Engineer: The target is a glutaredoxin from Eubacteriales: MKSFKMFYMKGCPYCRTALRVLDELKETQEKYSSVEIELIEENEQPEIAGQYDYYHVPTVYVDERKVFETQPGDSEKVIRENLIRAFDLALD

The starting binder is a nanobody, numbered sequentially along its chain: QVQLQESGGGLVQAGGSLRLSCAASEHIIGLELLGWFRQAPGKEREFVAAITVSDGTTYYADSVKGRFTISRDNAKRTQYLQMSSLKPEDTAVYYCAADYDDLIYRDGDSYEYWGQGTQVTVSS

Modelled complex:
């Protein structure tokens, strides 16, 4: 099982969308239910977050490789599509 | 979809006690804040109490401090509102709620998940 890390920040609207979409995907897609998601709030765990090279949140790493970094203006659809891809990579 | 379900409401005499429960149908990824709100007939929904998942910090509306206690059972995905010294003005529909962060815990519009509500009636 490949690692699945998501860096996020409290108060971030994109992060709230991503968290909700993660729940929806695990609830509706049996294959994703086994993927263990490590959540890292960057202000609560700055020493961990500081080891990764990202600028925007949420950002997802699978097996320590960045697979999605949210950009300003990203829609829920874009976030969902990238979270699906991240799940699929974690199961690959 | 995650569903919250309240229970434990009912009719009680003034000065009495009730314990409300709220159970989540499944695990919520990144859950940080659990709250209770209430709405009396003809009034706006108002904040009652909240508790953080990470460290158990509690918040209370001034009108219920010292009388109500919020808690959670980590093992059961359940939160509780212990209500004592109940007054007729506590009569309302009580809603449990859950959210991903605790930054605006008093504002019901910021909570992502809601229960359907349970009636509490306090007779004089």

Where do they meet?

Analyst: Mainly along a target helix bearing R16, L19, R20, D23 and E27, and a neighboring loop with K10 and G11. The binder's CDR3 sets acidic side chains against the lysine and arginines, while CDR1 lies by L22, K26, E27 and L39. Every structure and binding effect here comes from computation, with no experiment behind it.

Engineer: What does D to E at binder position 99 do?

Analyst: It is predicted to weaken binding sharply. D99, in CDR3, forms a salt bridge with target R16, and the mutant has no reliable placement. Glutamate keeps the charge but adds a methylene, so reach probably matters.

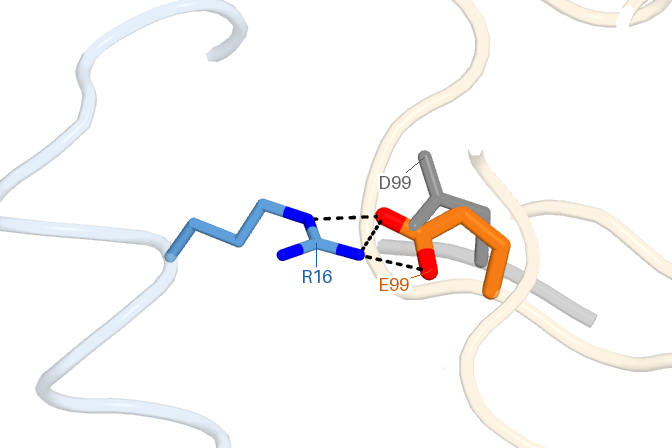
D to E at position 99 beside R16, with the old side chain gray, the new one orange and target residues blue. Each close-up shows one of several predicted models, with close polar atoms joined by dashes; the text counts only contacts that most of the models share.

Engineer: And E to W at position 112?

Analyst: That is expected to hurt. This CDR3 glutamate pairs with target R16 and R20 and packs against the latter. Tryptophan cannot balance their charge, a likely reason the mutant's docking is uncertain.

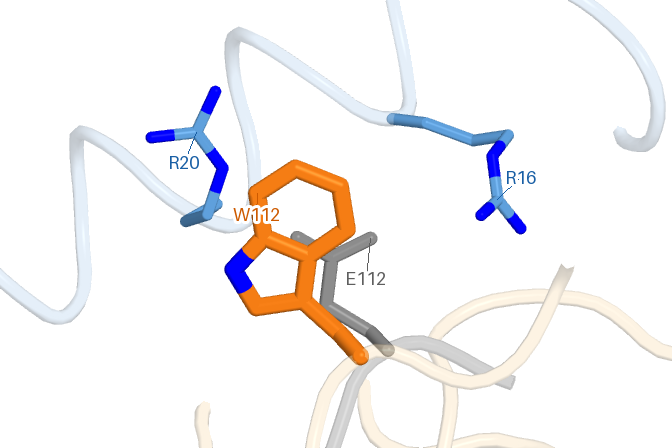
E to W at position 112, with target R16 and R20.

Engineer: Take D to A at position 101 with L to Q at position 103.

Analyst: Together they are predicted to diminish binding. Both CDR3 residues rest on target K10, and D101 also bridges to R16 and hydrogen-bonds to the G11 backbone. Alanine is too small to replace those contacts and glutamine is more polar than leucine, but no dependable model emerges, and either could be responsible.

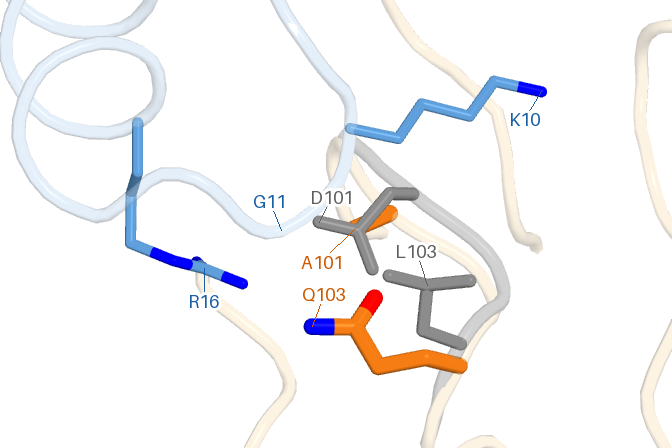
D to A at position 101 and L to Q at position 103, with target K10, G11 and R16.

Engineer: What about D to E at position 99 plus L to F at position 103?

Analyst: The pair is expected to hurt badly. The contacts with target R16 and K10 give way to an unresolved interface. E99 alone already carries a large predicted cost, so this says little about phenylalanine.

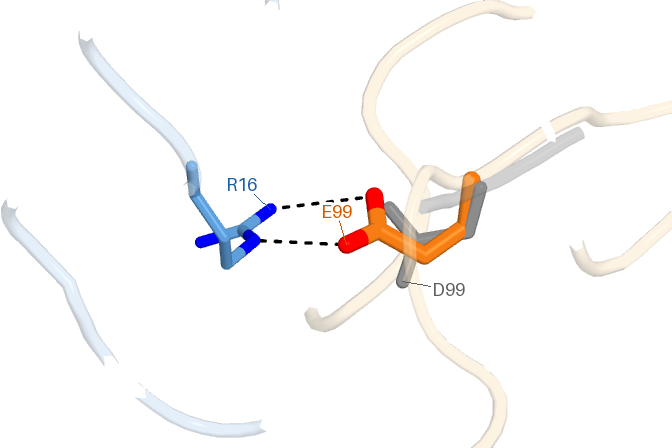
D to E at position 99, with target R16.

Engineer: E to V at position 26, with Y to N at position 113?

Analyst: Binding is predicted to weaken. E26 in CDR1 lies against target E27, like charge beside like, and Y113 in CDR3 grazes R20 and D23. Removing that repulsion sounds useful, yet the mutant docks ambiguously, and the old contacts don't explain why.

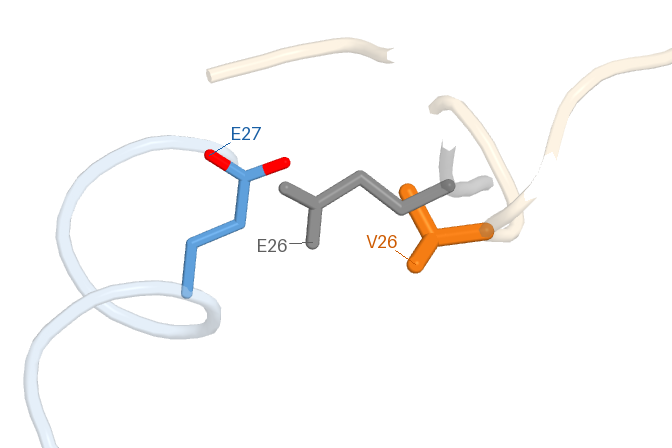
E to V at position 26, with target E27.

Engineer: How does D to W at position 99 fare?

Analyst: It is predicted to diminish binding greatly, and its position on the target is unclear. A bulky neutral ring cannot reproduce the salt bridge to target R16 and may crowd the loop.

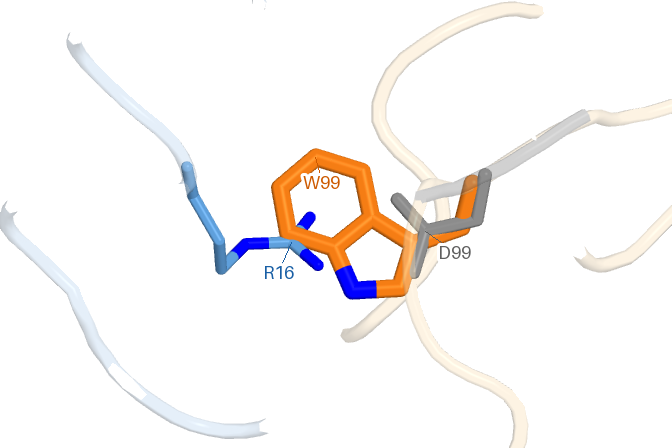
D to W at position 99, overlaid on the earlier pose, with target R16.

Engineer: G to T at position 30, together with L to N at position 103?

Analyst: This mutant is expected to hurt binding. G30 in CDR1 just brushes target L19 and L39. Branched threonine might strain the loop, or asparagine might lose leucine's packing on K10. With no trustworthy structure, the causes stay entangled.

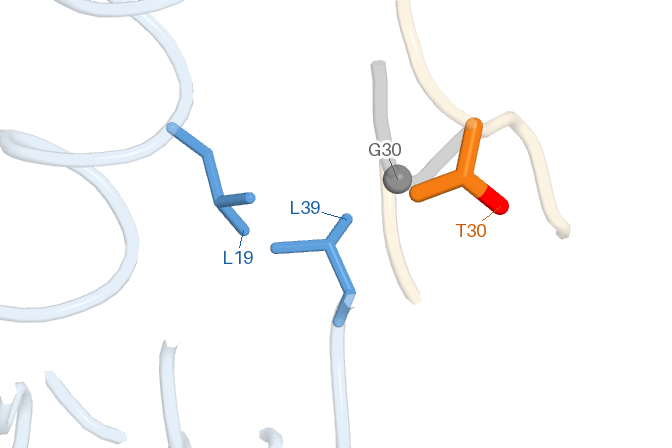
G to T at position 30, with target L19 and L39.

Engineer: Y to F at position 113?

Analyst: Predicted binding is essentially unchanged. Tyrosine only skims target R20 and D23, and phenylalanine makes no consistent contact, so the hydroxyl seems dispensable here. The working design remains the starting one.

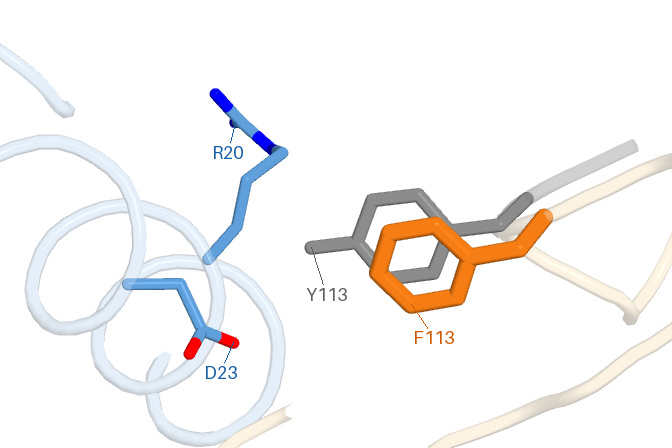
Y to F at position 113, with target R20 and D23.

Engineer: Y to Q at position 100?

Analyst: That is predicted to weaken binding severely. Y100 in CDR3 lies on target L19 and R20, hydrogen-bonding to D23 and the R20 backbone. The mutant finds no clear docking. Glutamine can still hydrogen-bond, so the missing ring is the likelier problem.

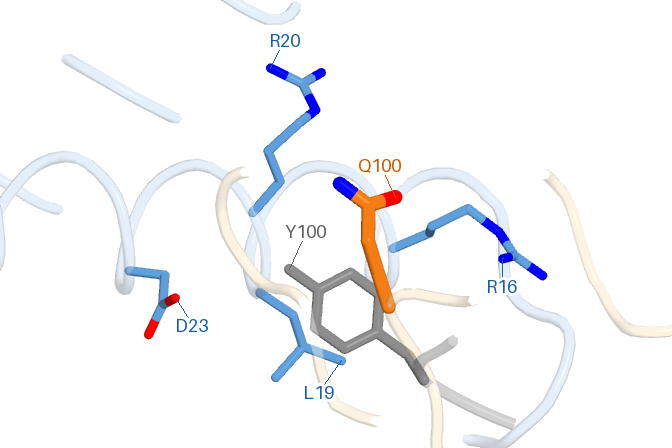
Y to Q at position 100, with target R16, L19, R20 and D23.

Engineer: D to P at position 99 and S to D at position 110?

Analyst: They are expected to hurt a great deal. Both CDR3 residues hold target R16, S110 through its backbone. Proline removes a charge and constrains the loop, and a new aspartate nearby apparently cannot compensate, though the model is too uncertain to separate their effects.

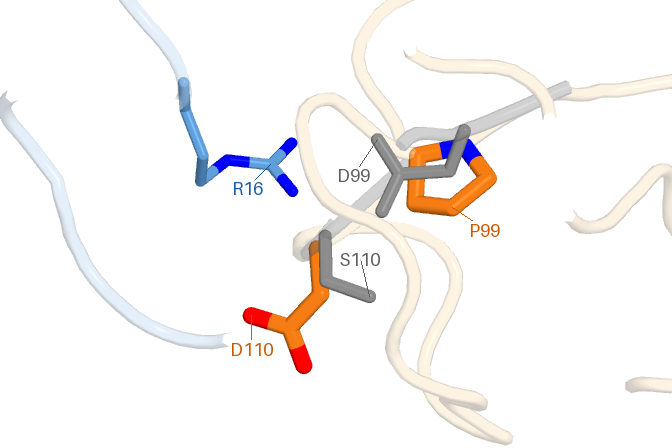
D to P at position 99 and S to D at position 110, overlaid on the earlier pose, with target R16.

Engineer: E to S at position 32, with D to W at position 101?

Analyst: The combination is predicted to boost binding. In CDR1, serine gives up the salt bridge to target K10 and hardly reaches it. W101 trades aspartate's polar bonds for packing across target Y8, K10, G11, C15, R16 and L19, while binder Y100 gains a hydrogen bond to the L19 backbone. Broad burial plausibly outweighs the lost charge pairs, although neither change is isolated. Both enter the working design.

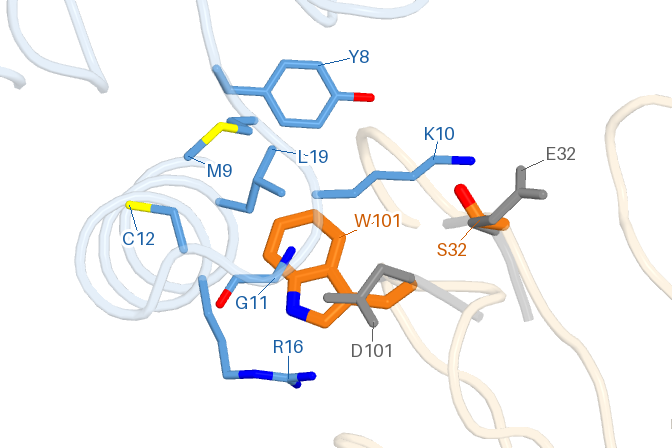
D to W at position 101 and E to S at position 32, with target residues including Y8, K10, G11, R16 and L19.

Engineer: From there, Y to M at position 113?

Analyst: It is expected to hurt. In the working design, Y113 now hydrogen-bonds to target D23. Methionine has neither hydroxyl nor ring, and the complex becomes doubtful. Since phenylalanine is tolerated in the starting design, the ring may matter too.

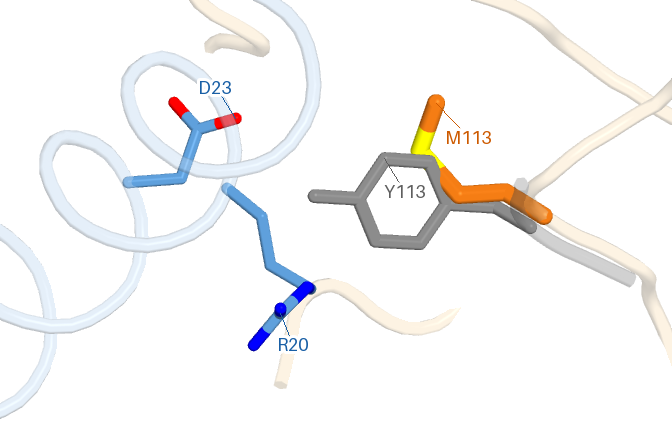
Y to M at position 113, with target R20 and D23.

Engineer: E to D at position 112?

Analyst: Binding is predicted to diminish steeply, with no settled arrangement. The charge stays, but aspartate may be too short to bridge target R16 and R20 as glutamate does.

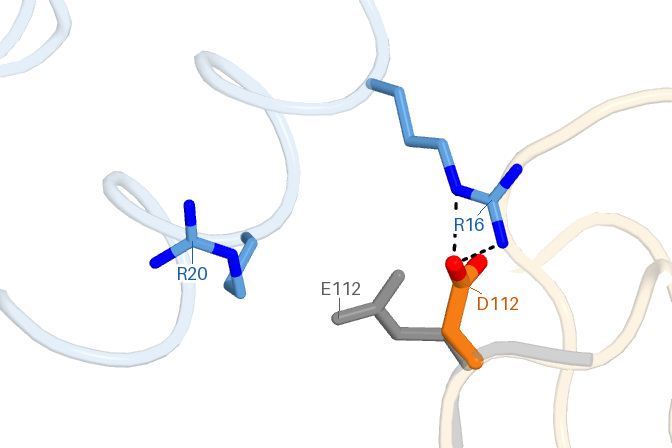
E to D at position 112, with target R16 and R20.

Engineer: Y to R at position 100 and D to L at position 102?

Analyst: These are predicted to weaken binding greatly. Arginine replaces the ring on target L19 and R20, bringing positive charge to a basic patch, while leucine removes a CDR3 salt bridge to K10. Either could explain why the mutant lacks a convincing fit.

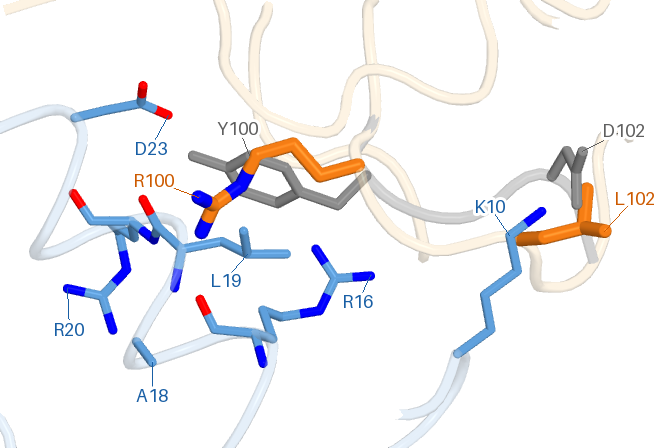
Y to R at position 100 and D to L at position 102, overlaid on the earlier pose, with target residues including K10, L19, R20 and D23.

Engineer: G to H at position 30?

Analyst: That is expected to help substantially. Where glycine only grazes target L39, histidine packs on L19 and L39 and hydrogen-bonds to Y8, apparently filling unused space. Nearby, binder H27 gains packing on K26 and E27. Binder Q1 and V2 lose backbone bonds to E27, though Q1 now rests against it, and I29 loses packing on D23. The working design takes H30.

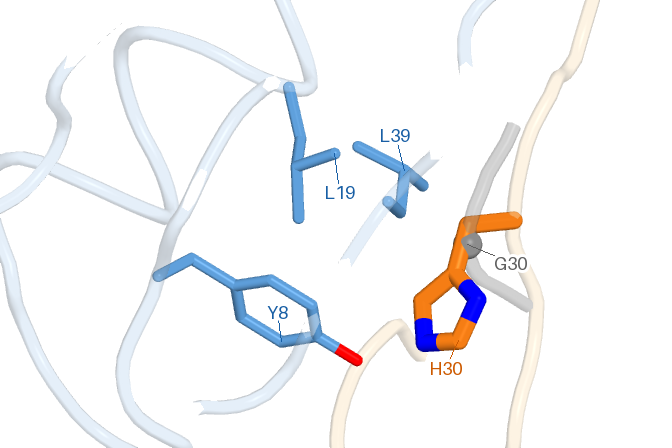
G to H at position 30, with target Y8, L19 and L39.

Engineer: H to Q at position 27?

Analyst: It is predicted to diminish binding. Both side chains at this CDR1 position pack on target K26 and E27, so the contacts don't account for the difference.

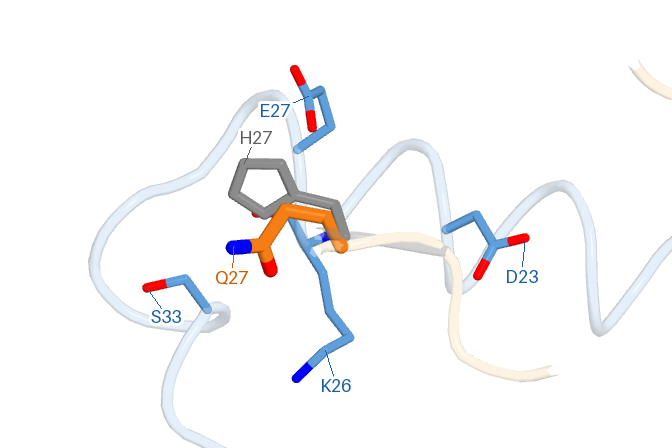
H to Q at position 27, with target D23, K26, E27 and S33.

Engineer: Y to F at position 100?

Analyst: This change is predicted to strengthen binding. The ring still covers target R16, L19 and R20, but the hydrogen bonds to D23 and the helix backbone go. Binder E112 gains packing on R20, while I29 loses it on L19 and I37. The hydroxyl may not repay the cost of shedding its water. F100 joins the working design.

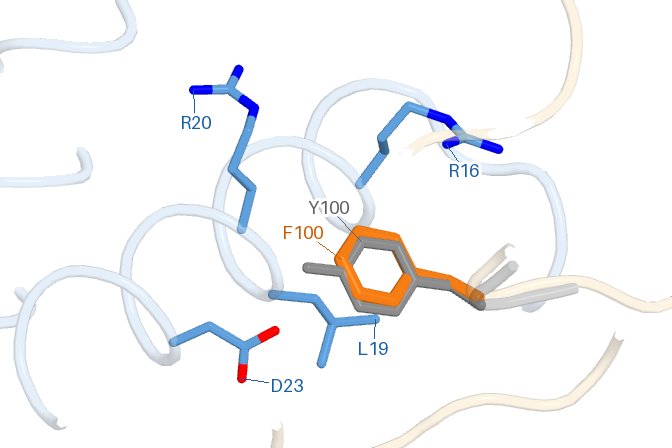
Y to F at position 100, with target R16, L19, R20 and D23.

Engineer: I to L at position 29?

Analyst: That is expected to hurt heavily. I29 in CDR1 nestles against target L22, K26 and L39, its backbone bonded to D23. Leucine is equally hydrophobic but branches differently, and the mutant cannot be placed reliably, suggesting a shape-specific fit.

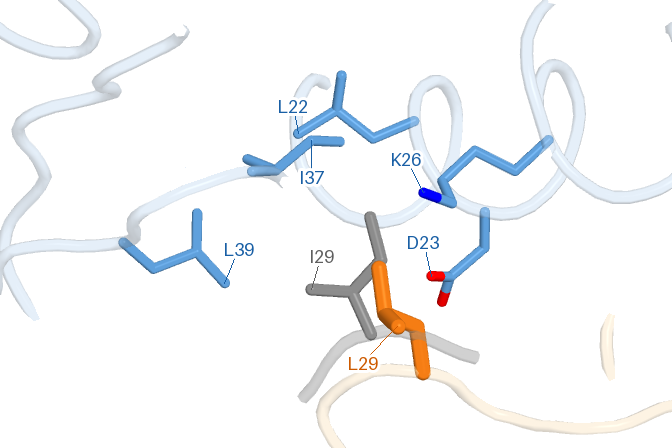
I to L at position 29, with target L22, D23, K26, I37 and L39.

Engineer: D to N at position 99?

Analyst: Binding is predicted to weaken drastically, leaving the interface undefined. Asparagine keeps roughly the shape but cannot form the salt bridge to target R16. Taken with the glutamate result, this suggests both charge and length matter.

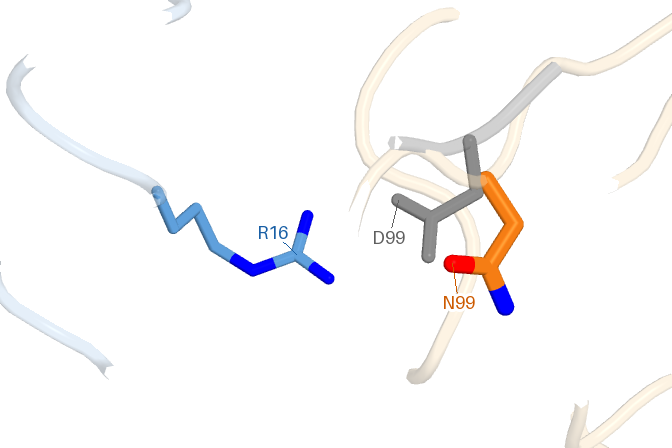
D to N at position 99, overlaid on the earlier pose, with target R16.

Engineer: Which design comes out best overall?

Analyst: The one carrying H30, S32, F100 and W101, which has a confidently modelled interface and is predicted to bind far more strongly than the start: QVQLQESGGGLVQAGGSLRLSCAASEHIIHLSLLGWFRQAPGKEREFVAAITVSDGTTYYADSVKGRFTISRDNAKRTQYLQMSSLKPEDTAVYYCAADFWDLIYRDGDSYEYWGQGTQVTVSS

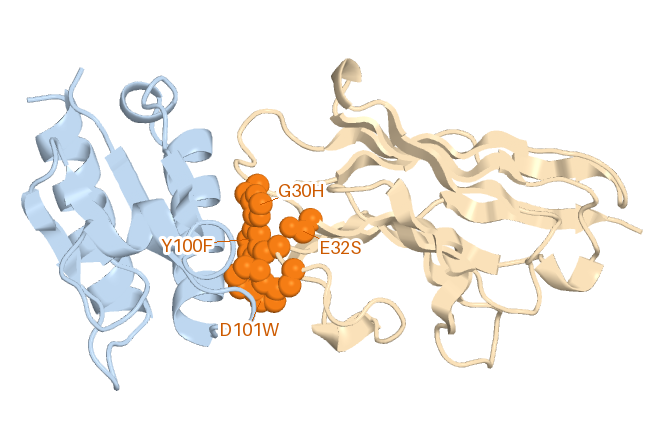
The final complex, with the target pale blue, the binder pale orange and the changed side chains as orange spheres.

Engineer: So what does this target want from a binder?

Analyst: The predictions favor precisely sized acids facing its arginines: aspartate at 99 for R16, and glutamate at 112 for R16 and R20. Around target L19 they favor rings, with phenylalanine at 100 and tryptophan at 101, the latter seen only alongside serine at 32. CDR1 does best with isoleucine at 29 and histidine at 30 against target L39, and histidine at 27 by K26 and E27. Binder D102 and L103 hold K10, and Y113 meets D23, though the evidence there is thinner. The predictions argue against resizing or neutralizing the acids at 99 and 112, dropping the ring at 100, or assuming that a similar side chain will fit at 29.